# A nanobody against a MmcQ/YjbR family protein

The starting design was a 118-residue nanobody, modelled with its CDR2 lying against a largely helical face of a MmcQ/YjbR family DNA-binding protein from Phenylobacterium sp. All structures and binding outcomes here were computed, not measured.

Target: MKVRFCNDGSSRMVSADDFRQMALSLPRAVEKQVLGSQEFRIRDKASATVGWPEPGWAVVRLTPKDQAAFMGKSPALSPEPGGRGRRGVTRVRLAGLDAGLMAPLVQAAWRLVHDASQARA

Starting nanobody: EVQLQESGGGLVQAGGSLRLSCAASGSSISNKSSGWYRQAPGKQREVVAVILTSSLTVYVDSVKGRFTISRDNAKNTVYLQMNSLKPEDTAVYYCNVQLNLTTGESEWGKGTLVTVSS

Co-folded model of the target and the binder:
Amino acid sequence: MKVRFCNDGSSRMVSADDFRQMALSLPRAVEKQVLGSQEFRIRDKASATVGWPEPGWAVVRLTPKDQAAFMGKSPALSPEPGGRGRRGVTRVRLAGLDAGLMAPLVQAAWRLVHDASQARA
Amino acid sequence: EVQLQESGGGLVQAGGSLRLSCAASGSSISNKSSGWYRQAPGKQREVVAVILTSSLTVYVDSVKGRFTISRDNAKNTVYLQMNSLKPEDTAVYYCNVQLNLTTGESEWGKGTLVTVSS
């Protein structure tokens, strides 16, 4: 199933709480506290984290293709260092993230993890 | 304890409009994230639109520009205005309110059927 989100044109900056609410609105997403950050998991597999590497940041799992596409749209996104970044793990500076990109970004991370868990089931 | 009741579904011709309502009772939803979801026969429930506590609104691409989510705090009600309806929009529509983000507690309505004929 391909479900894509878009914002209705809002230009507001994204807060950590906005990110949390969006991540938890997706099917089977649950939050787990991990050392001062919040992971969003689908069937116990993390799709995204808020508060990592520090407050004001998030991390999302993307395919390398999606990572490149989103990075082309926003300088707030950068790959994680090393092999994780090359495999699509992406850092997000929330203060620099346009609200119109938040929902597509969170959905893409959810879809990657959700589709992988569905294939195993 | 929050209870949600959807209304406004029905049969409509393609190109028509419907307005769904989700009336909440038992607690205020003004400071809670709310959303509309839909489930077509044989498919998984999917998100349609969400309105955050900040009033930021989010839509799935297939409904952008056609559907509008809104909230009336005085009536403790969330709305989904559906314009330019397509047969592909046919589904049971459910509202959801996220009651406590920390615990993961949320509440669902019982659903309202929307049928769009060609």
């Amino acid at each position: 199933m391909k479900v894509r989100f878009c914002n209705d044109g809002s230009s507001r900056m994204v807060s950590a709480d906005d990110f949390r609410q969006m991540a938890l609105s997706l099917p089977r997403a649950v939050e787990k506290q991990v050392l001062g950050s919040q992971e969003f998991r689908i069937r116990d597999k993390a799709s995204a984290t808020v508060g990592w590497p520090e407050p004001g940041w998030a991390v999302v799992r993307l395919t390398p293709k999606d990572q490149a596409a989103f990075m082309g749209k926003s300088p707030a996104l950068s790959p994680e260092p090393g092999g994780r970044g090359r495999r699509g793990v992406t850092r997000v500076r929330l203060a620099g993230l346009d609200a119109g990109l938040m929902a597509p970004l969170v959905q893409a991370a959810w879809r990657l993890v959700h589709d992988a868990s569905q294939a195993r089931a | 304890e929050v209870q949600l009741q959807e209304s406004g579904g029905g049969l409509v011709q393609a190109g028509g409009s419907l307005r769904l309502s989700c009336a909440a009772s038992g607690s205020s939803i003004s400071n809670k994230s709310s959303g509309w979801y839909r489930q077509a026969p044989g498919k998984q429930r999917e998100v349609v639109a969400v309105i955050l506590t900040s009033s930021l609104t989010v839509y799935v691409d297939s409904v952008k520009g056609r559907f509008t989510i809104s909230r009336d705090n005085a009536k403790n009600t969330v709305y989904l205005q559906m314009n330019s309806l397509k047969p592909e929009d046919t589904a049971v529509y459910y509202c959801n309110v996220q009651l406590n983000l920390t615990t993961g507690e949320s509440e669902w309505g019982k659903g309202t059927l929307v049928t769009v004929s060609s």

Residues are numbered sequentially along each chain, without an antibody scheme. In CDR2, Leu52 rested on target Asp18 and Gln21, Thr53 hydrogen-bonded to Gln21, and Ser54 to Arg12 and Asp18. Binder Val50, Leu56 and Val58 lay against target Ser25, Ala99 and the Met22/Ala103 pair, respectively. Elsewhere, binder Ser33 touched Gln21, Tyr37 hydrogen-bonded to the Ser25 backbone, and Leu101 covered Arg20, Gln21 and Leu24.

Each round mutated the parent, the best design so far, and only improvements were carried forward.

## CDR2 and neighbouring CDR1

Once Leu56Asp + Thr57Asn was made in round 1, the predicted interaction was severely undermined. Leu56 had rested on target Ala99, while Thr57 only grazed Asn7. The variant had no reliable pose. Putting a charge on a nonpolar contact may have been costly, but the two mutations were not separated.

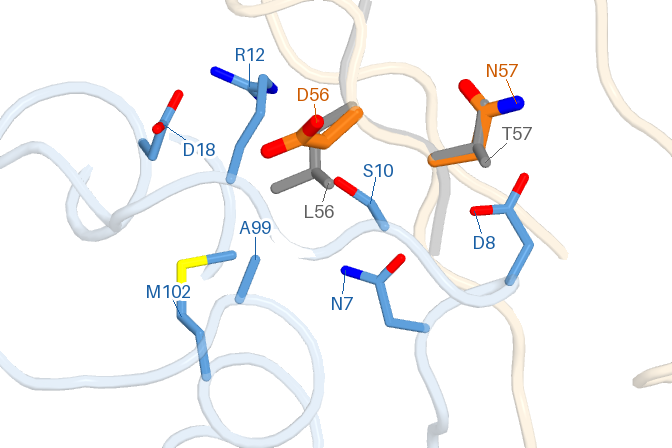
Leu56Asp + Thr57Asn laid onto the parent's pose, with old side chains gray, new ones orange and target residues, including Asn7 and Ala99, blue. Each close-up shows one of several predicted models, with close polar atoms joined by dashes; the text counts only contacts that most of the models share.

Thr53Arg, applied in round 2, yielded a much looser predicted binder. Threonine had nestled against target Gln21, hydrogen-bonding through both backbone and side chain. With arginine, no convincing arrangement emerged, suggesting that a long, charged side chain replaced the short hydroxyl poorly.

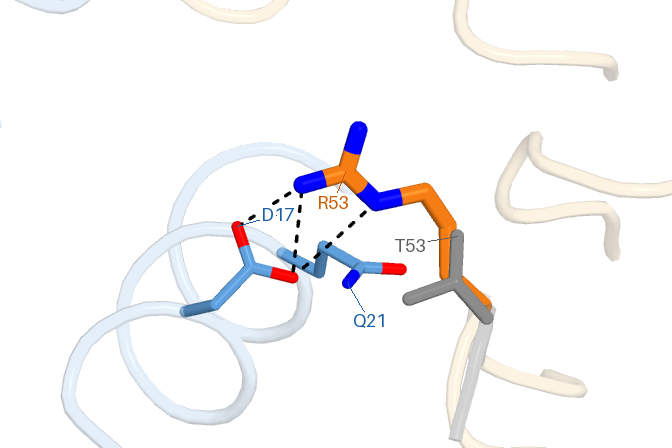
Thr53Arg beside target Asp17 and Gln21.

Given Lys32Tyr + Ser55Asp in round 3, the nanobody was expected to bind better, and it became the parent. Neither position touched the target steadily before or after, so the contacts did not explain the gain, and neither mutation could take sole credit.

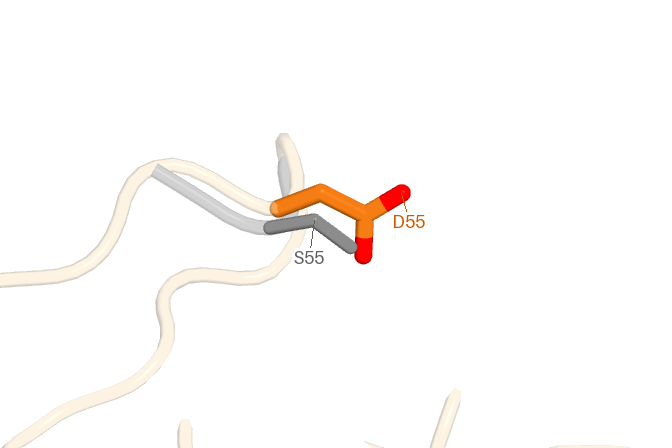
Ser55Asp, with no target residue near enough to draw.

Once Leu52Lys was made in round 4, modelled binding was greatly weakened. Leucine had lain against target Asp18 and Gln21. Although lysine could in principle pair with the aspartate, the variant found no dependable pose. The site probably needed leucine's branched, nonpolar shape.

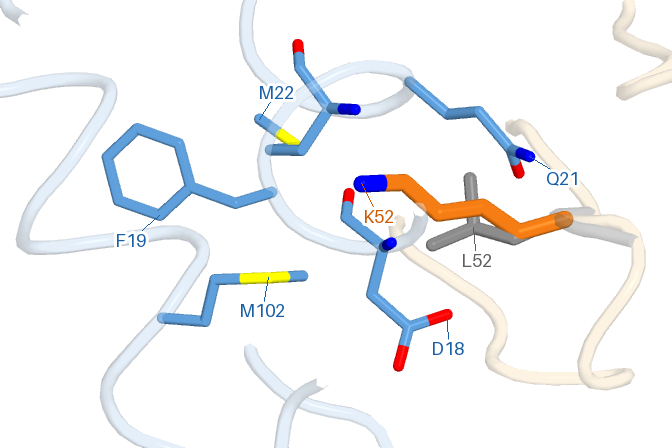
Leu52Lys laid onto the parent's pose near target Asp18, Gln21 and Met22.

Ser34Thr, applied in round 5, yielded a tighter predicted binder and was kept. Neither residue at this CDR1 position made lasting contact with the target. The added methyl group may have steadied the nanobody itself, but the interface offered no direct explanation.

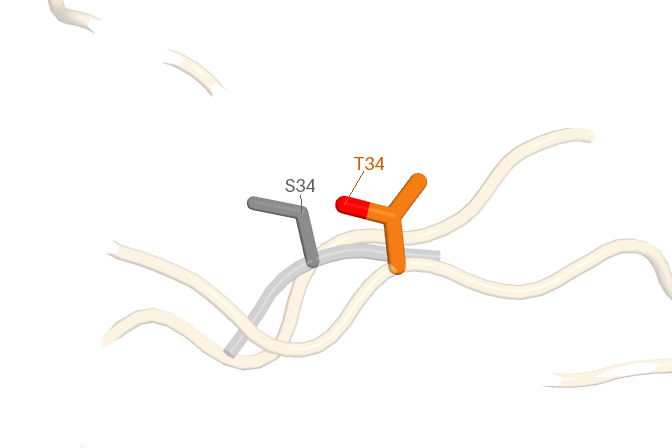
Ser34Thr, with no target residue close enough to show.

## The flank of CDR3

Given Ser106Glu in round 6, the nanobody was expected to bind worse. Neither residue engaged the target consistently, but binder Gln98 lost the hydrogen bond it made in the parent to the backbone of target Leu24. The effect may therefore have passed indirectly through CDR3.

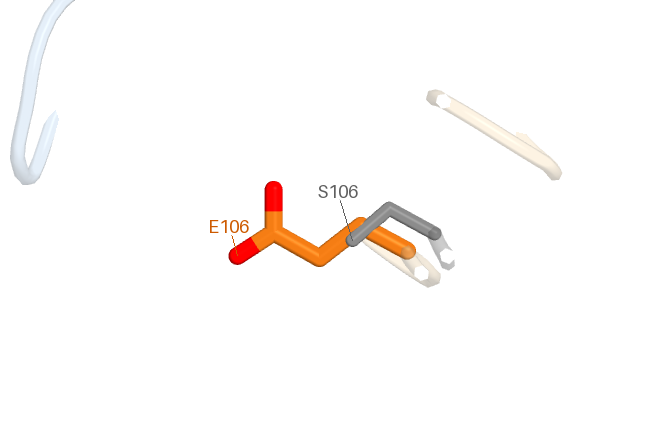
Ser106Glu, with no target residue within drawing range.

## The tip of CDR2

Once Ser54Arg was made in round 7, the predicted interaction was badly undermined. The parent's serine hydrogen-bonded to target Asp18. Arginine lay against Asp18, formed a salt bridge with it, and hydrogen-bonded to Ser15 and the Met13 backbone. These attractive-looking contacts did not explain the loss; perhaps the turn accommodated a large residue poorly.

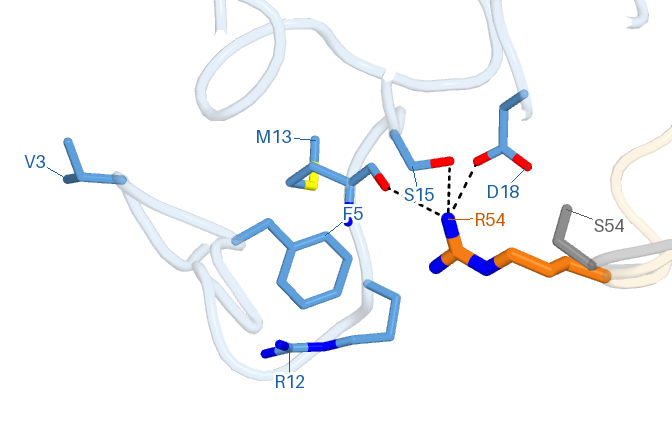
Ser54Arg with target Met13, Ser15 and Asp18.

Thr53Arg, applied to the updated parent in round 8, yielded a looser predicted binder. This time arginine had a defined pose, keeping the packing and backbone hydrogen bond to target Gln21 and adding a salt bridge to Asp17. Binder Ser54 also gained a backbone hydrogen bond to Arg12. However, threonine's side-chain bond to Gln21 was gone, and the new positive charge sat near target Arg20. Those costs apparently outweighed the gains.

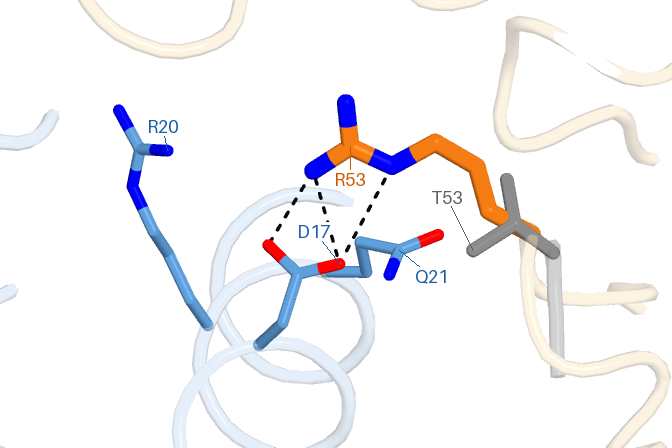
Thr53Arg among target Asp17, Arg20 and Gln21.

Given Thr53Ile + Ser54Asp in round 9, the nanobody was expected to bind far worse. Both hydroxyls that had bonded to target Gln21 and Asp18 were removed, and no trustworthy pose remained. Repulsion between the new aspartate and Asp18 may have contributed, though each mutation's share was unknown.

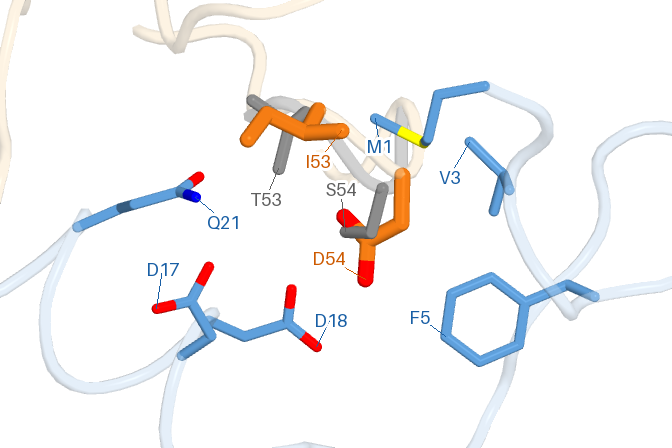
Thr53Ile + Ser54Asp laid onto the parent's pose near target Asp17, Asp18 and Gln21.

Once Leu52Ser + Ser54Tyr was made in round 10, computed binding fell sharply. The pair shrank the leucine covering target Asp18 and Gln21 and put a bulky ring where serine had bonded to Asp18. Either change could have accounted for the lack of a settled pose.

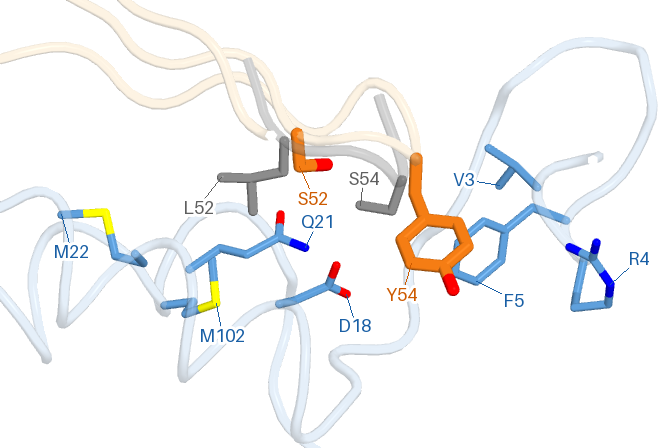
Leu52Ser + Ser54Tyr laid onto the parent's pose near target Phe5, Asp18 and Gln21.

Asp55Trp, applied in round 11, yielded a looser predicted binder. Aspartate had no steady partner, and tryptophan merely brushed target Asn7. The large ring probably stayed mostly exposed, gaining little in return for replacing a well-solvated residue.

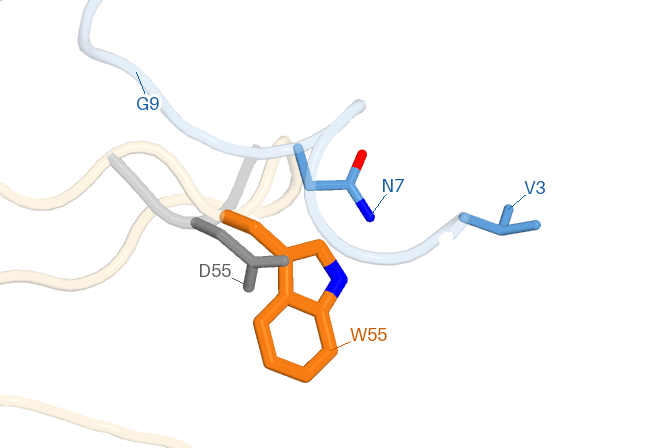
Asp55Trp with target Val3, Asn7 and Gly9.

## Where CDR3 and CDR2 meet the helices

Given Leu101Phe in round 12, the nanobody was expected to bind much worse. Leucine had fitted against Arg20, Gln21 and Leu24 on a target helix, whereas the variant could not be placed with confidence. A rigid, flat ring may have matched that surface poorly.

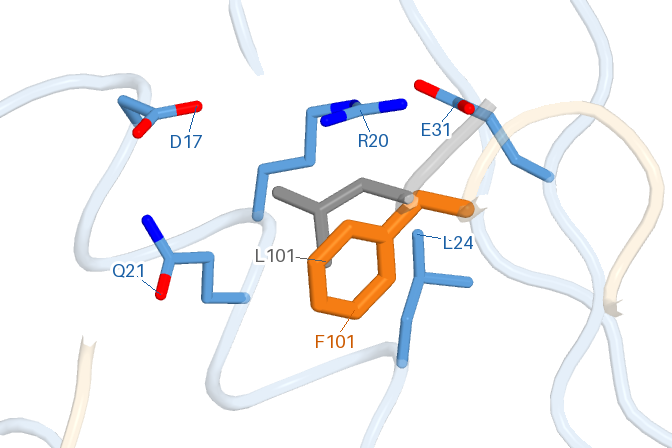
Leu101Phe beside target Arg20, Gln21 and Leu24.

Once Leu56His + Val58Ile was made in round 13, the modelled interaction was severely weakened. In the parent, Leu56 touched target Asp18 and Ala99, and Val58 touched Met22 and Ala103. No reliable pose survived. Histidine's polar ring, isoleucine's extra bulk or both could have been responsible.

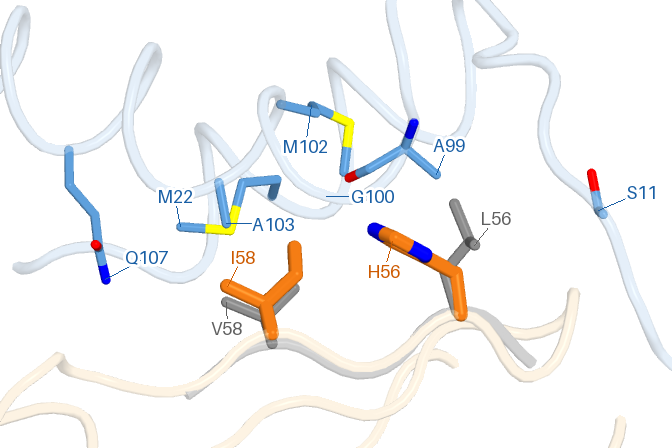
Leu56His + Val58Ile laid onto the parent's pose near target Met22, Ala99 and Ala103.

Leu101Tyr, applied in round 14, yielded a far looser predicted binder. Leucine's fit against target Arg20, Gln21 and Leu24 again gave way to an uncertain pose. Two aromatic residues had now fared alike, pointing to the ring's size or shape more than its polarity.

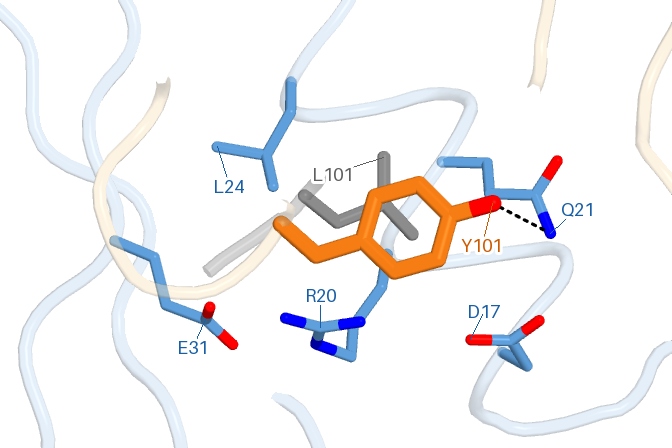
Leu101Tyr beside target Arg20, Gln21 and Leu24.

Given Leu56Phe in round 15, the nanobody was expected to bind far worse. Phenylalanine retained leucine's contacts with target Asp18 and Ala99 and reached Arg12, while binder Val50 regained contact with Ser25. The contacts alone did not account for the decline, although the larger ring may have fitted awkwardly.

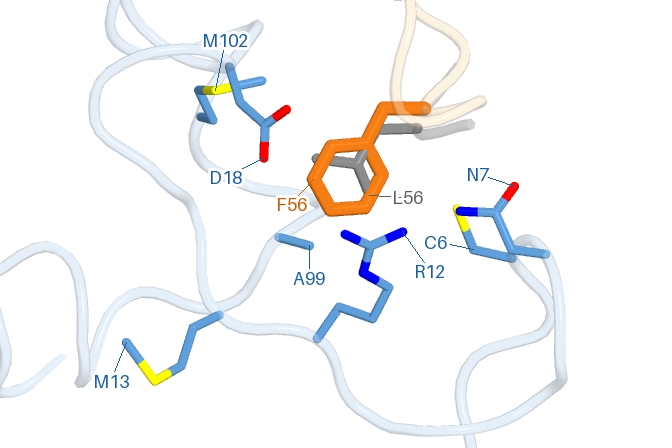
Leu56Phe with target Arg12, Asp18 and Ala99.

Once Ser54Ala was made in round 16, the predicted interaction was greatly undermined. Alanine removed only the hydroxyl that bonded to target Asp18, yet no convincing pose remained. Together with the arginine result, this suggested that the position needed both small size and a hydrogen-bond donor.

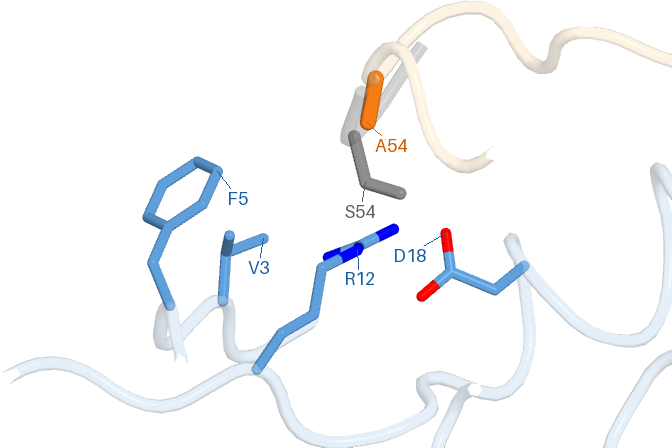
Ser54Ala near target Arg12 and Asp18.

Val58Ala, applied in round 17, yielded a tighter predicted binder and was carried forward. Valine had touched target Met22 and Ala103. The pose shifted, with alanine meeting Phe5 and Met22 and binder Val50 also reaching Met22. The smaller side chain plausibly let the nanobody settle into a better fit.

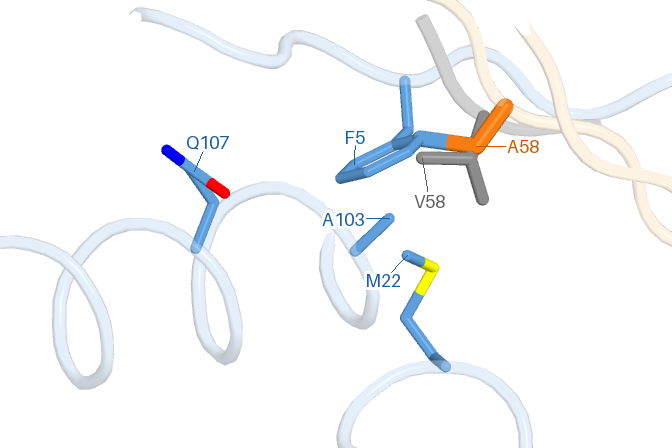
Val58Ala with target Phe5, Met22 and Ala103.

Given Ser54Tyr + Leu56His in round 18, the nanobody was expected to bind much worse. Rings replaced both the serine bonded to target Asp18 and the leucine lying on Asp18 and Ala99, leaving no dependable pose. Both positions had been sensitive to single mutations, so either could have contributed.

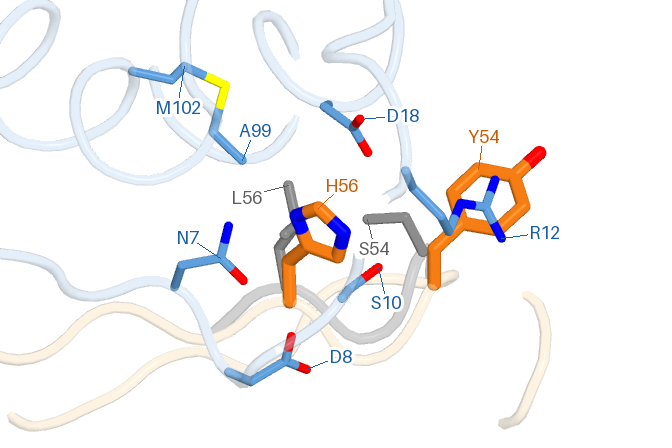
Ser54Tyr + Leu56His laid onto the parent's pose near target Arg12, Asp18 and Ala99.

## The whole interface

The best design came from round 17 and carried Lys32Tyr + Ser34Thr + Ser55Asp + Val58Ala. It had a confidently modelled interface and was predicted to bind far better than the start.

Final nanobody: EVQLQESGGGLVQAGGSLRLSCAASGSSISNYSTGWYRQAPGKQREVVAVILTSDLTAYVDSVKGRFTISRDNAKNTVYLQMNSLKPEDTAVYYCNVQLNLTTGESEWGKGTLVTVSS

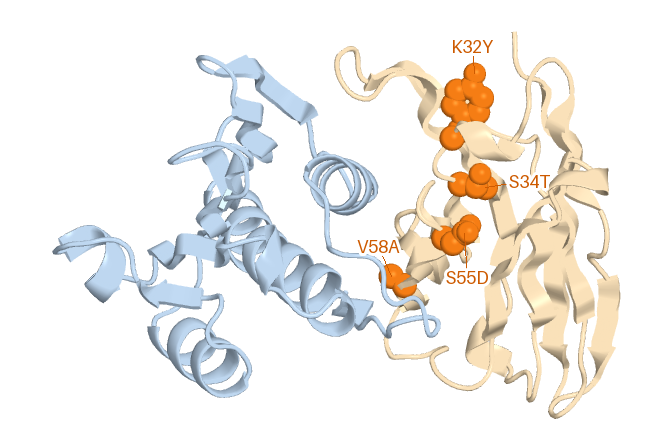
The final complex, with the target pale blue, the binder pale orange and side chains that differ from the start as orange spheres.

The predictions favored a binder centred on the target helix bearing Asp18, Gln21 and Met22. Short hydroxyl side chains suited binder positions 53 and 54, bonding to Gln21 and Asp18, while leucines suited 52, 56 and 101. At 58, alanine was preferred to valine. Around this core in the final model, binder Gln98 bonded to the backbone of target Gln21 and Leu24, Thr102 bonded to Arg20, Val60 touched Val3, and Asp61 formed a salt bridge with Arg4, though none of these binder residues was mutated. Thr34 and the Tyr32/Asp55 pair were favored without steady target contact.

The predictions argued against lysine at 52, arginine at 53, enlarging Ser54 or removing its hydroxyl, aromatic rings at 55, 56 or 101, and glutamate at 106. On this surface, they favored preserving the close fit of small polar and aliphatic side chains over reaching for extra contacts with larger ones.